The target was a DUF835 domain-containing protein from an unclassified Thermococcus.

Target sequence: MKIFTLGGASGIFLCDHLEKWELFLTLLNSRKGFVISREPLSFVKRRLGSKEVPVLWLTKVEGENSVHPSRLPYLLQTLVDFMRGEDAPKVVLLDGFEYLVLENGFKPVFKFLTSLKDYALLNNTIVLLPLSKKAFDEREYAMLSKEFPRARSRE

Starting minibinder sequence: NPPIPEHYSNAVLEHIYDVLTEEPEMKDVVKKLIKKEGGIYSLKIKKEDLEEFKKKVEAAKKQPDADYAPVAESFLEYLEELYKKQQ

All structures and binding outcomes described here were computed predictions, and none was measured in an assay.

The first candidate carried the binder edit p.Ser74Glu, as a result of which much predicted affinity was gained. The starting design could not be placed reliably on the target. Glu74, in binder helix 4, now lay against target Arg71 and Pro73, formed a salt bridge with Arg71 and hydrogen-bonded to the backbone of target Tyr74. Glutamate probably supplied the reach and negative charge that serine lacked. This candidate became the working design.

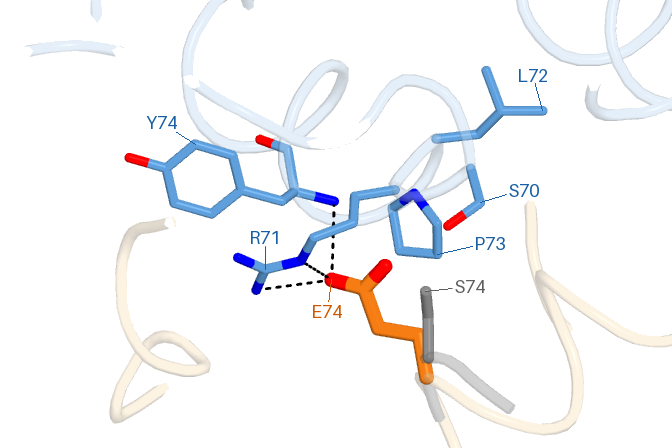
The edit p.Ser74Glu, with the old side chain in gray, the new one in orange and target residues, including Arg71, Pro73 and Tyr74, in blue. Each close-up shows one of several predicted models, with close polar atoms joined by dashes; some don't hold up in repeat predictions, and the text doesn't count them.

Our calculations indicated that p.Glu22Lys + p.Tyr68Phe + p.Glu74Arg strongly disfavored complex formation. Binder Glu22, in helix 1, and Glu74 had paired with target Lys111 and Arg71, respectively, whereas binder Tyr68 had made no consistent contact. The variant had no well-defined binding mode. Positive charges facing positive partners were a likely cause, although the edits were not separated. None was kept.

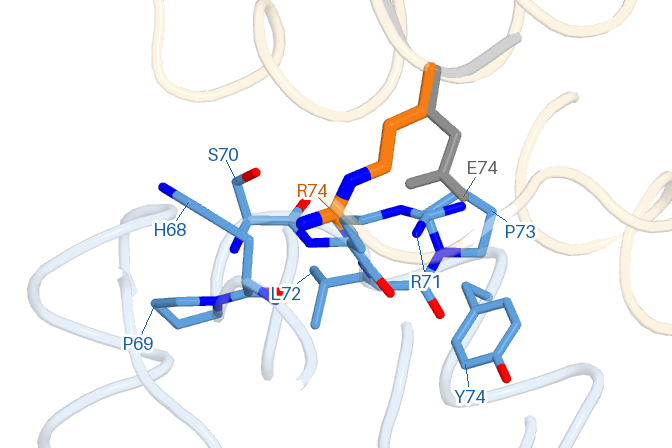
The edit p.Glu74Arg, superimposed on the working design's pose near target Arg71, Pro73 and Tyr74.

Swapping in p.Glu22Met was predicted to leave a weaker binder. Methionine rested against target Lys107 and Lys111 but could not reproduce the salt bridge to Lys111, suggesting that charge pairing mattered more here than nonpolar contact. The working design retained Glu22.

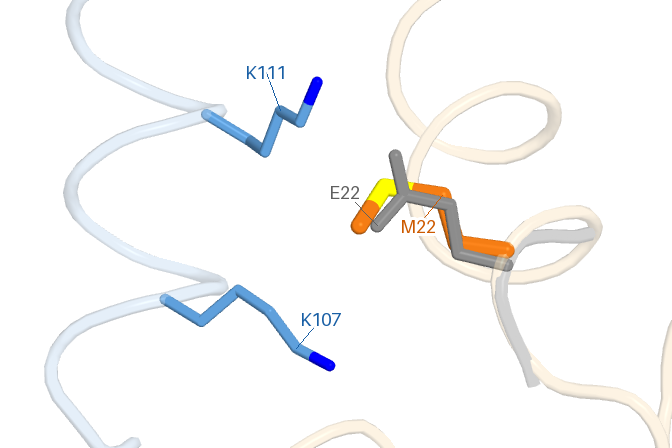
The edit p.Glu22Met beside target Lys107 and Lys111.

As a result of p.Asn1Gln + p.Pro3Glu + p.Asp18Ser, modelled affinity was lost. Binder Asn1 had contacted target Val67 and His68, with hydrogen bonds to target Glu62 and the His68 backbone, whereas Gln1 only brushed that loop. Before and after editing, binder position 3 grazed target Arg71 and Tyr74, and position 18 grazed target Lys111. A loosened N-terminus may have contributed, but no single edit could be blamed, and the set was discarded.

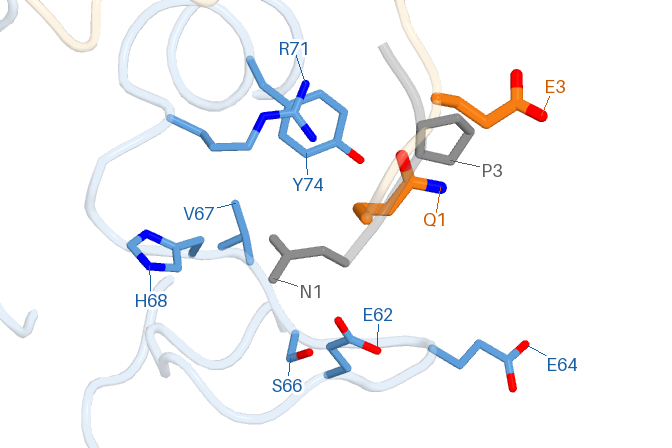
The edits p.Asn1Gln + p.Pro3Glu near target Glu62, Val67, His68, Arg71 and Tyr74.

According to the calculations, p.Ile16Arg + p.Glu23Thr + p.Asp67Ile greatly disfavored the complex. Binder Ile16 had rested on target Pro73 and binder Asp67 on target Pro108, while binder Glu23 had scarcely reached target Lys107. No dependable arrangement emerged for the variant. A charged arginine may have been ill suited to the nonpolar proline contact, though the two loop edits could also have contributed. The working design was unchanged.

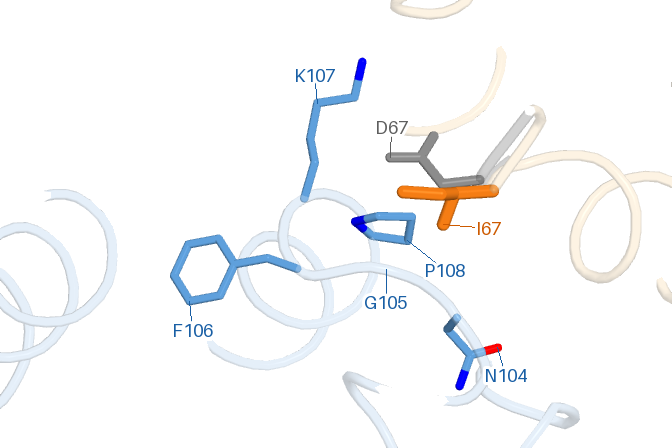
The edit p.Asp67Ile, overlaid on the working design's pose near target Asn104, Lys107 and Pro108.

Introducing p.His7Thr was expected to leave about as good a binder. Both histidine and threonine at this loop position made only glancing contact with target Gln77, so there was apparently little to gain or lose. The edit was not adopted.

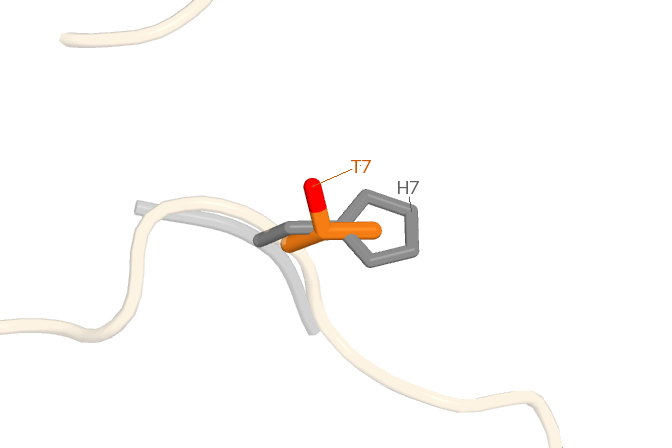
The edit p.His7Thr, with no target residue close enough to be drawn.

With p.Pro5Tyr, predicted affinity was gained. Proline in this binder loop had touched target Tyr74 and Gln77. Tyrosine preserved those contacts and extended to target Thr78, with which it formed a hydrogen bond. Its large ring and polar hydroxyl plausibly suited this partly aromatic, partly polar surface. The edit entered the working design.

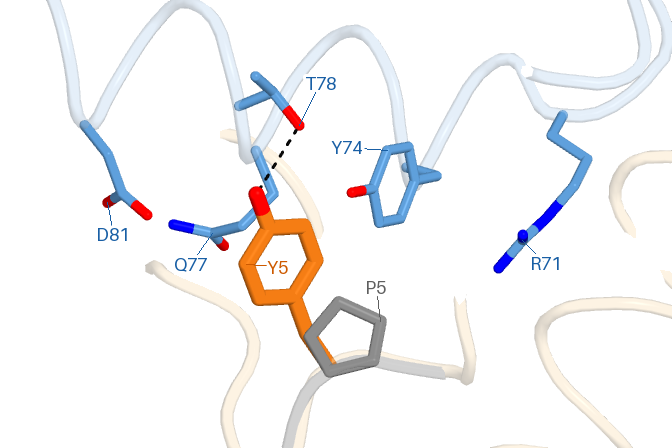
The edit p.Pro5Tyr beside target Tyr74, Gln77 and Thr78.

Our calculations indicated that p.His7Asn was roughly neutral toward complex formation. Asparagine, like histidine, only skimmed target Gln77, consistent with a peripheral role for this position. The working design kept His7.

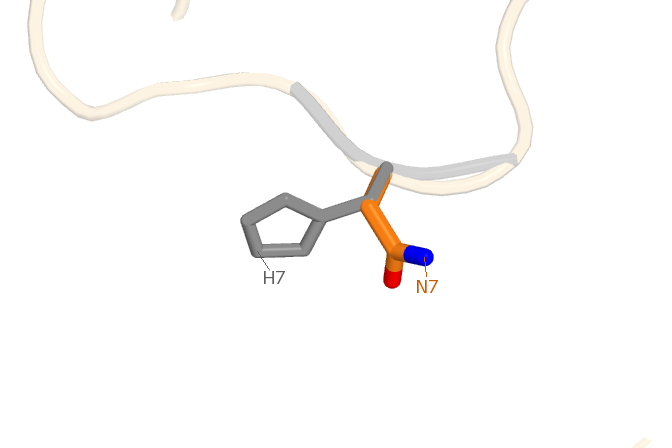
The edit p.His7Asn, with no target residue within drawing range.

Swapping in p.Asn10Phe left a binder predicted to be weaker. Neither side chain at this helix 1 position engaged the target steadily, so the contacts did not explain the loss. The edit was dropped.

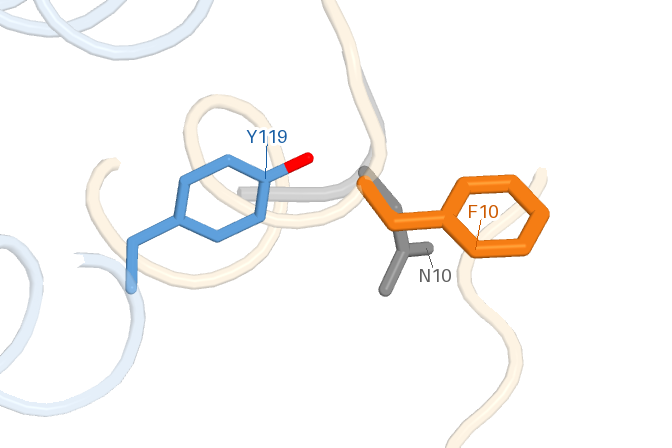
The edit p.Asn10Phe, shown with target Tyr119.

As a result of p.Tyr5Pro + p.Glu22Asp + p.Glu74Ser, much computed affinity was lost. Binder Pro5 touched only target Tyr74, forfeiting the hydrogen bond to Thr78. Binder Ser74 touched only target Pro73, without the Arg71 salt bridge or the backbone hydrogen bond. Binder Asp22 paired with target Lys107 and Lys111, and binder Tyr8 and Ala11 gained contacts with target Pro73 and Val80, respectively. Undoing both earlier gains probably outweighed these additions, and the effect of Asp22 itself remained unknown. The candidate was set aside.

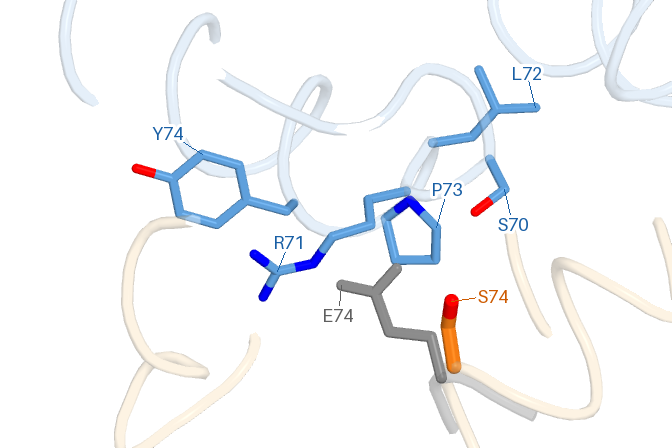
The edit p.Glu74Ser near target Arg71, Pro73 and Tyr74.

The calculations indicated that p.His7Asn + p.His15Tyr + p.Pro64Glu strongly favored complex formation. His15, in binder helix 1, had lain against target Leu76, Lys111 and Phe112. Tyr15 kept these neighbours, reached target Leu72 and hydrogen-bonded to the backbone of target Pro108, while binder Ala11 gained contact with target Val80. Binder position 7 still only grazed target Gln77, and position 64 had no stable contact in either form. A fuller fit of tyrosine in this largely hydrophobic patch was the likeliest explanation, but its effect was not isolated. All three edits were carried forward.

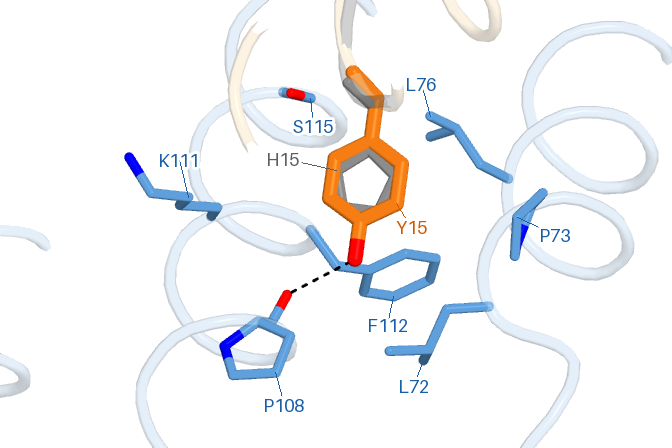
The edit p.His15Tyr among target Leu72, Leu76, Pro108, Lys111 and Phe112.

Introducing p.Asn1Gln alone was predicted to leave a comparably good binder. Glutamine maintained the hydrogen bond to the backbone of target His68 and added contact with target Val67 and His68. This suggested that it had not by itself caused the earlier loss with p.Pro3Glu + p.Asp18Ser, although the working design had since changed. Binder Asn1 was retained.

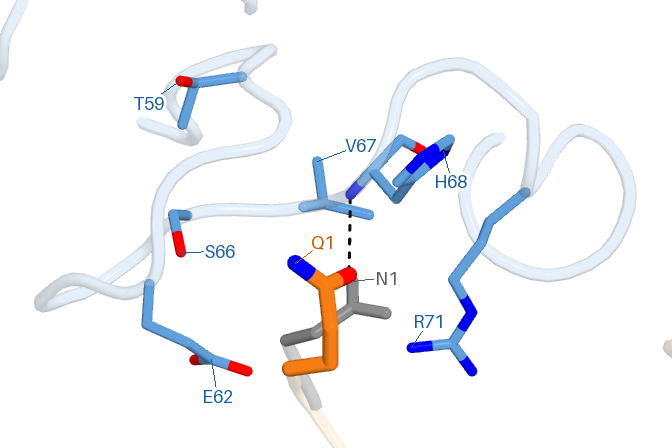
The edit p.Asn1Gln near target Glu62, Val67 and His68.

Following p.Tyr8Trp + p.Tyr15Asp + p.Glu22Arg, predicted affinity fell sharply. Binder Tyr8 had only brushed target Pro73 and Gln77, but Tyr15 had occupied the hydrophobic patch and Glu22 had paired with target Lys111. The variant could not be positioned with confidence. A carboxylate among nonpolar residues and an arginine facing lysine were both plausible causes. All three edits were rejected.

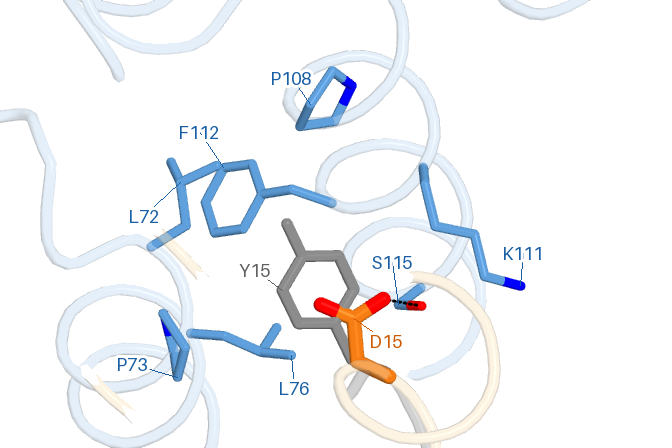
The edit p.Tyr15Asp, superimposed on the working design's pose among target Leu72, Leu76, Pro108, Lys111 and Phe112.

Our calculations found p.Asn7His essentially neutral toward complex formation. Contact with target Gln77 stayed marginal. This reversal implied that the earlier three-edit gain had come from p.His15Tyr, p.Pro64Glu or both. The working design kept Asn7.

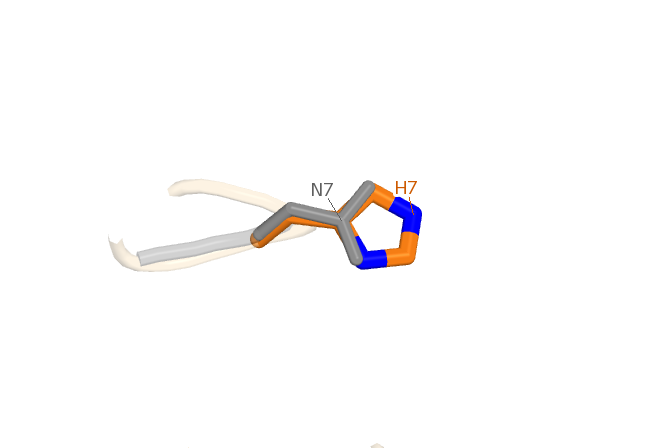
The edit p.Asn7His, with no target residue near enough to appear.

Swapping in p.Glu23Ala left a binder of similar predicted strength. Glu23, in a binder loop, formed a salt bridge with target Lys107 in the working design, whereas alanine made no lasting contact. The pair apparently contributed little, as is common when a salt bridge competes with water. The edit was not retained.

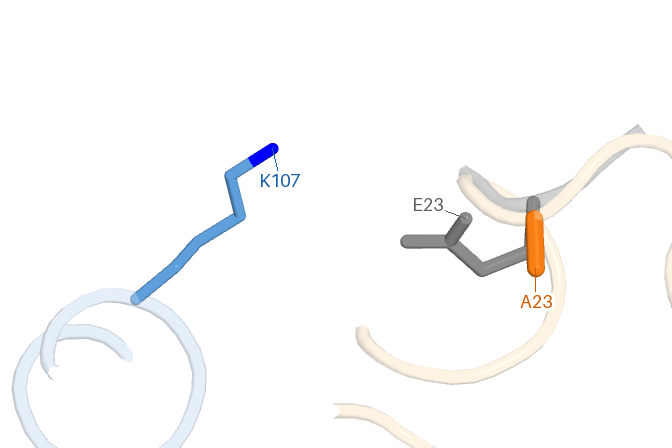
The edit p.Glu23Ala beside target Lys107.

As a result of p.Val71Asp, modelled affinity was lost. Both residues, in binder helix 4, contacted target Pro73. However, binder Tyr15 gained contact with Pro73 while losing its hydrogen bond to the target Pro108 backbone, and binder Ala11 parted from target Val80. A charge against the proline ring may have been costly and unsettled neighbouring interactions. Binder Val71 was kept.

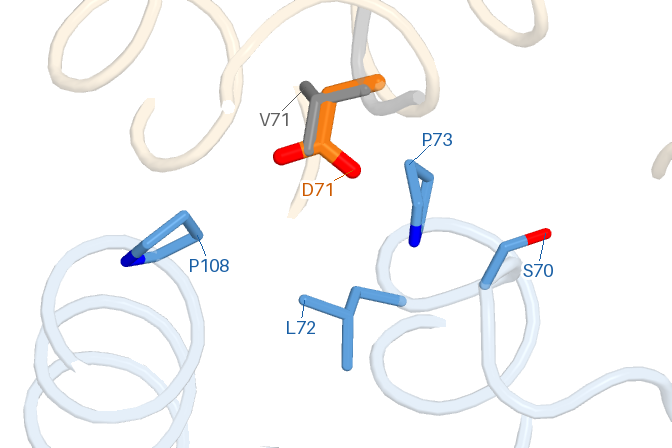
The edit p.Val71Asp near target Ser70, Leu72, Pro73 and Pro108.

The calculations indicated that p.Asp18Glu was approximately neutral toward complex formation. Either acidic residue at this helix 1 position made only slight contact with target Lys111, so the extra length seemed to offer nothing. The working design stayed as it was.

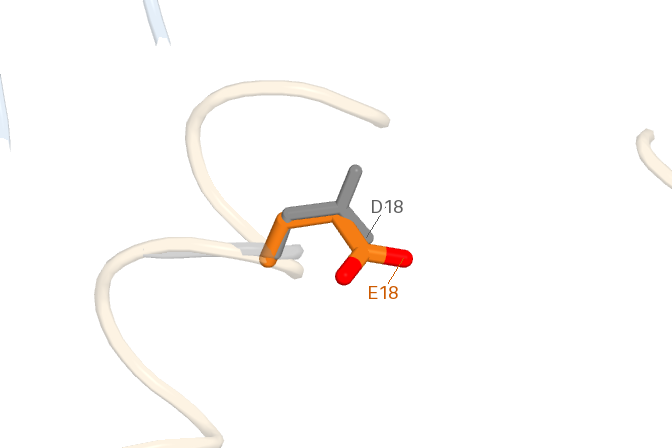
The edit p.Asp18Glu, with no target residue close enough to be shown.

The best design overall carried p.Pro5Tyr + p.His7Asn + p.His15Tyr + p.Pro64Glu + p.Ser74Glu. It had a confidently modelled interface and was predicted to bind far better than the starting design.

Final sequence: NPPIYENYSNAVLEYIYDVLTEEPEMKDVVKKLIKKEGGIYSLKIKKEDLEEFKKKVEAAKKQEDADYAPVAEEFLEYLEELYKKQQ

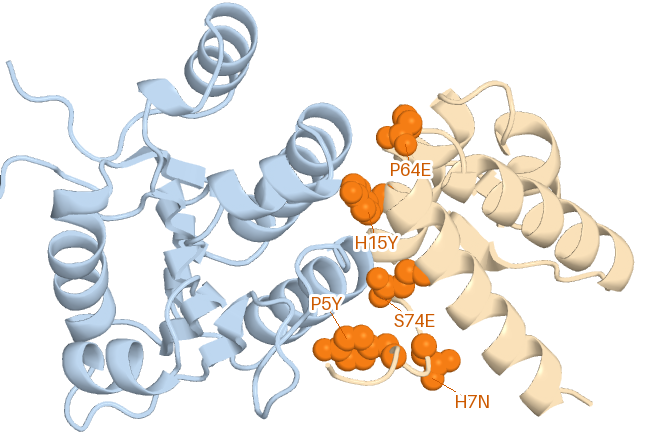
The whole final complex, with the target in pale blue, the binder in pale orange and the side chains that differ from the start as orange spheres.

Taken together, the predictions favored a binder that combined hydrophobic contact around target Pro73 with acidic partners for nearby basic residues. The clearest preference was for glutamate at binder position 74, engaging target Arg71 and the Tyr74 backbone. Glutamate was also preferred at binder position 22, opposite target Lys111. Tyrosine was favored at binder position 5, against target Tyr74, Gln77 and Thr78, and probably at position 15, against target Leu72, Leu76 and Phe112, in each case joining broad contact with a hydrogen bond. Nonpolar binder Val12, Ile16 and Val71 surrounded target Pro73, although only Val71 was edited alone.

Binder positions 1, 7, 18 and 23 tolerated the single edits tried. The predictions argued against removing the negative charge at binder position 22 or 74, and against aspartate at 71 or phenylalanine at 10. Less directly, since the evidence came from combined edits, they also disfavored positive charge opposite target Arg71 or Lys111 and charged side chains at binder positions 15 and 16.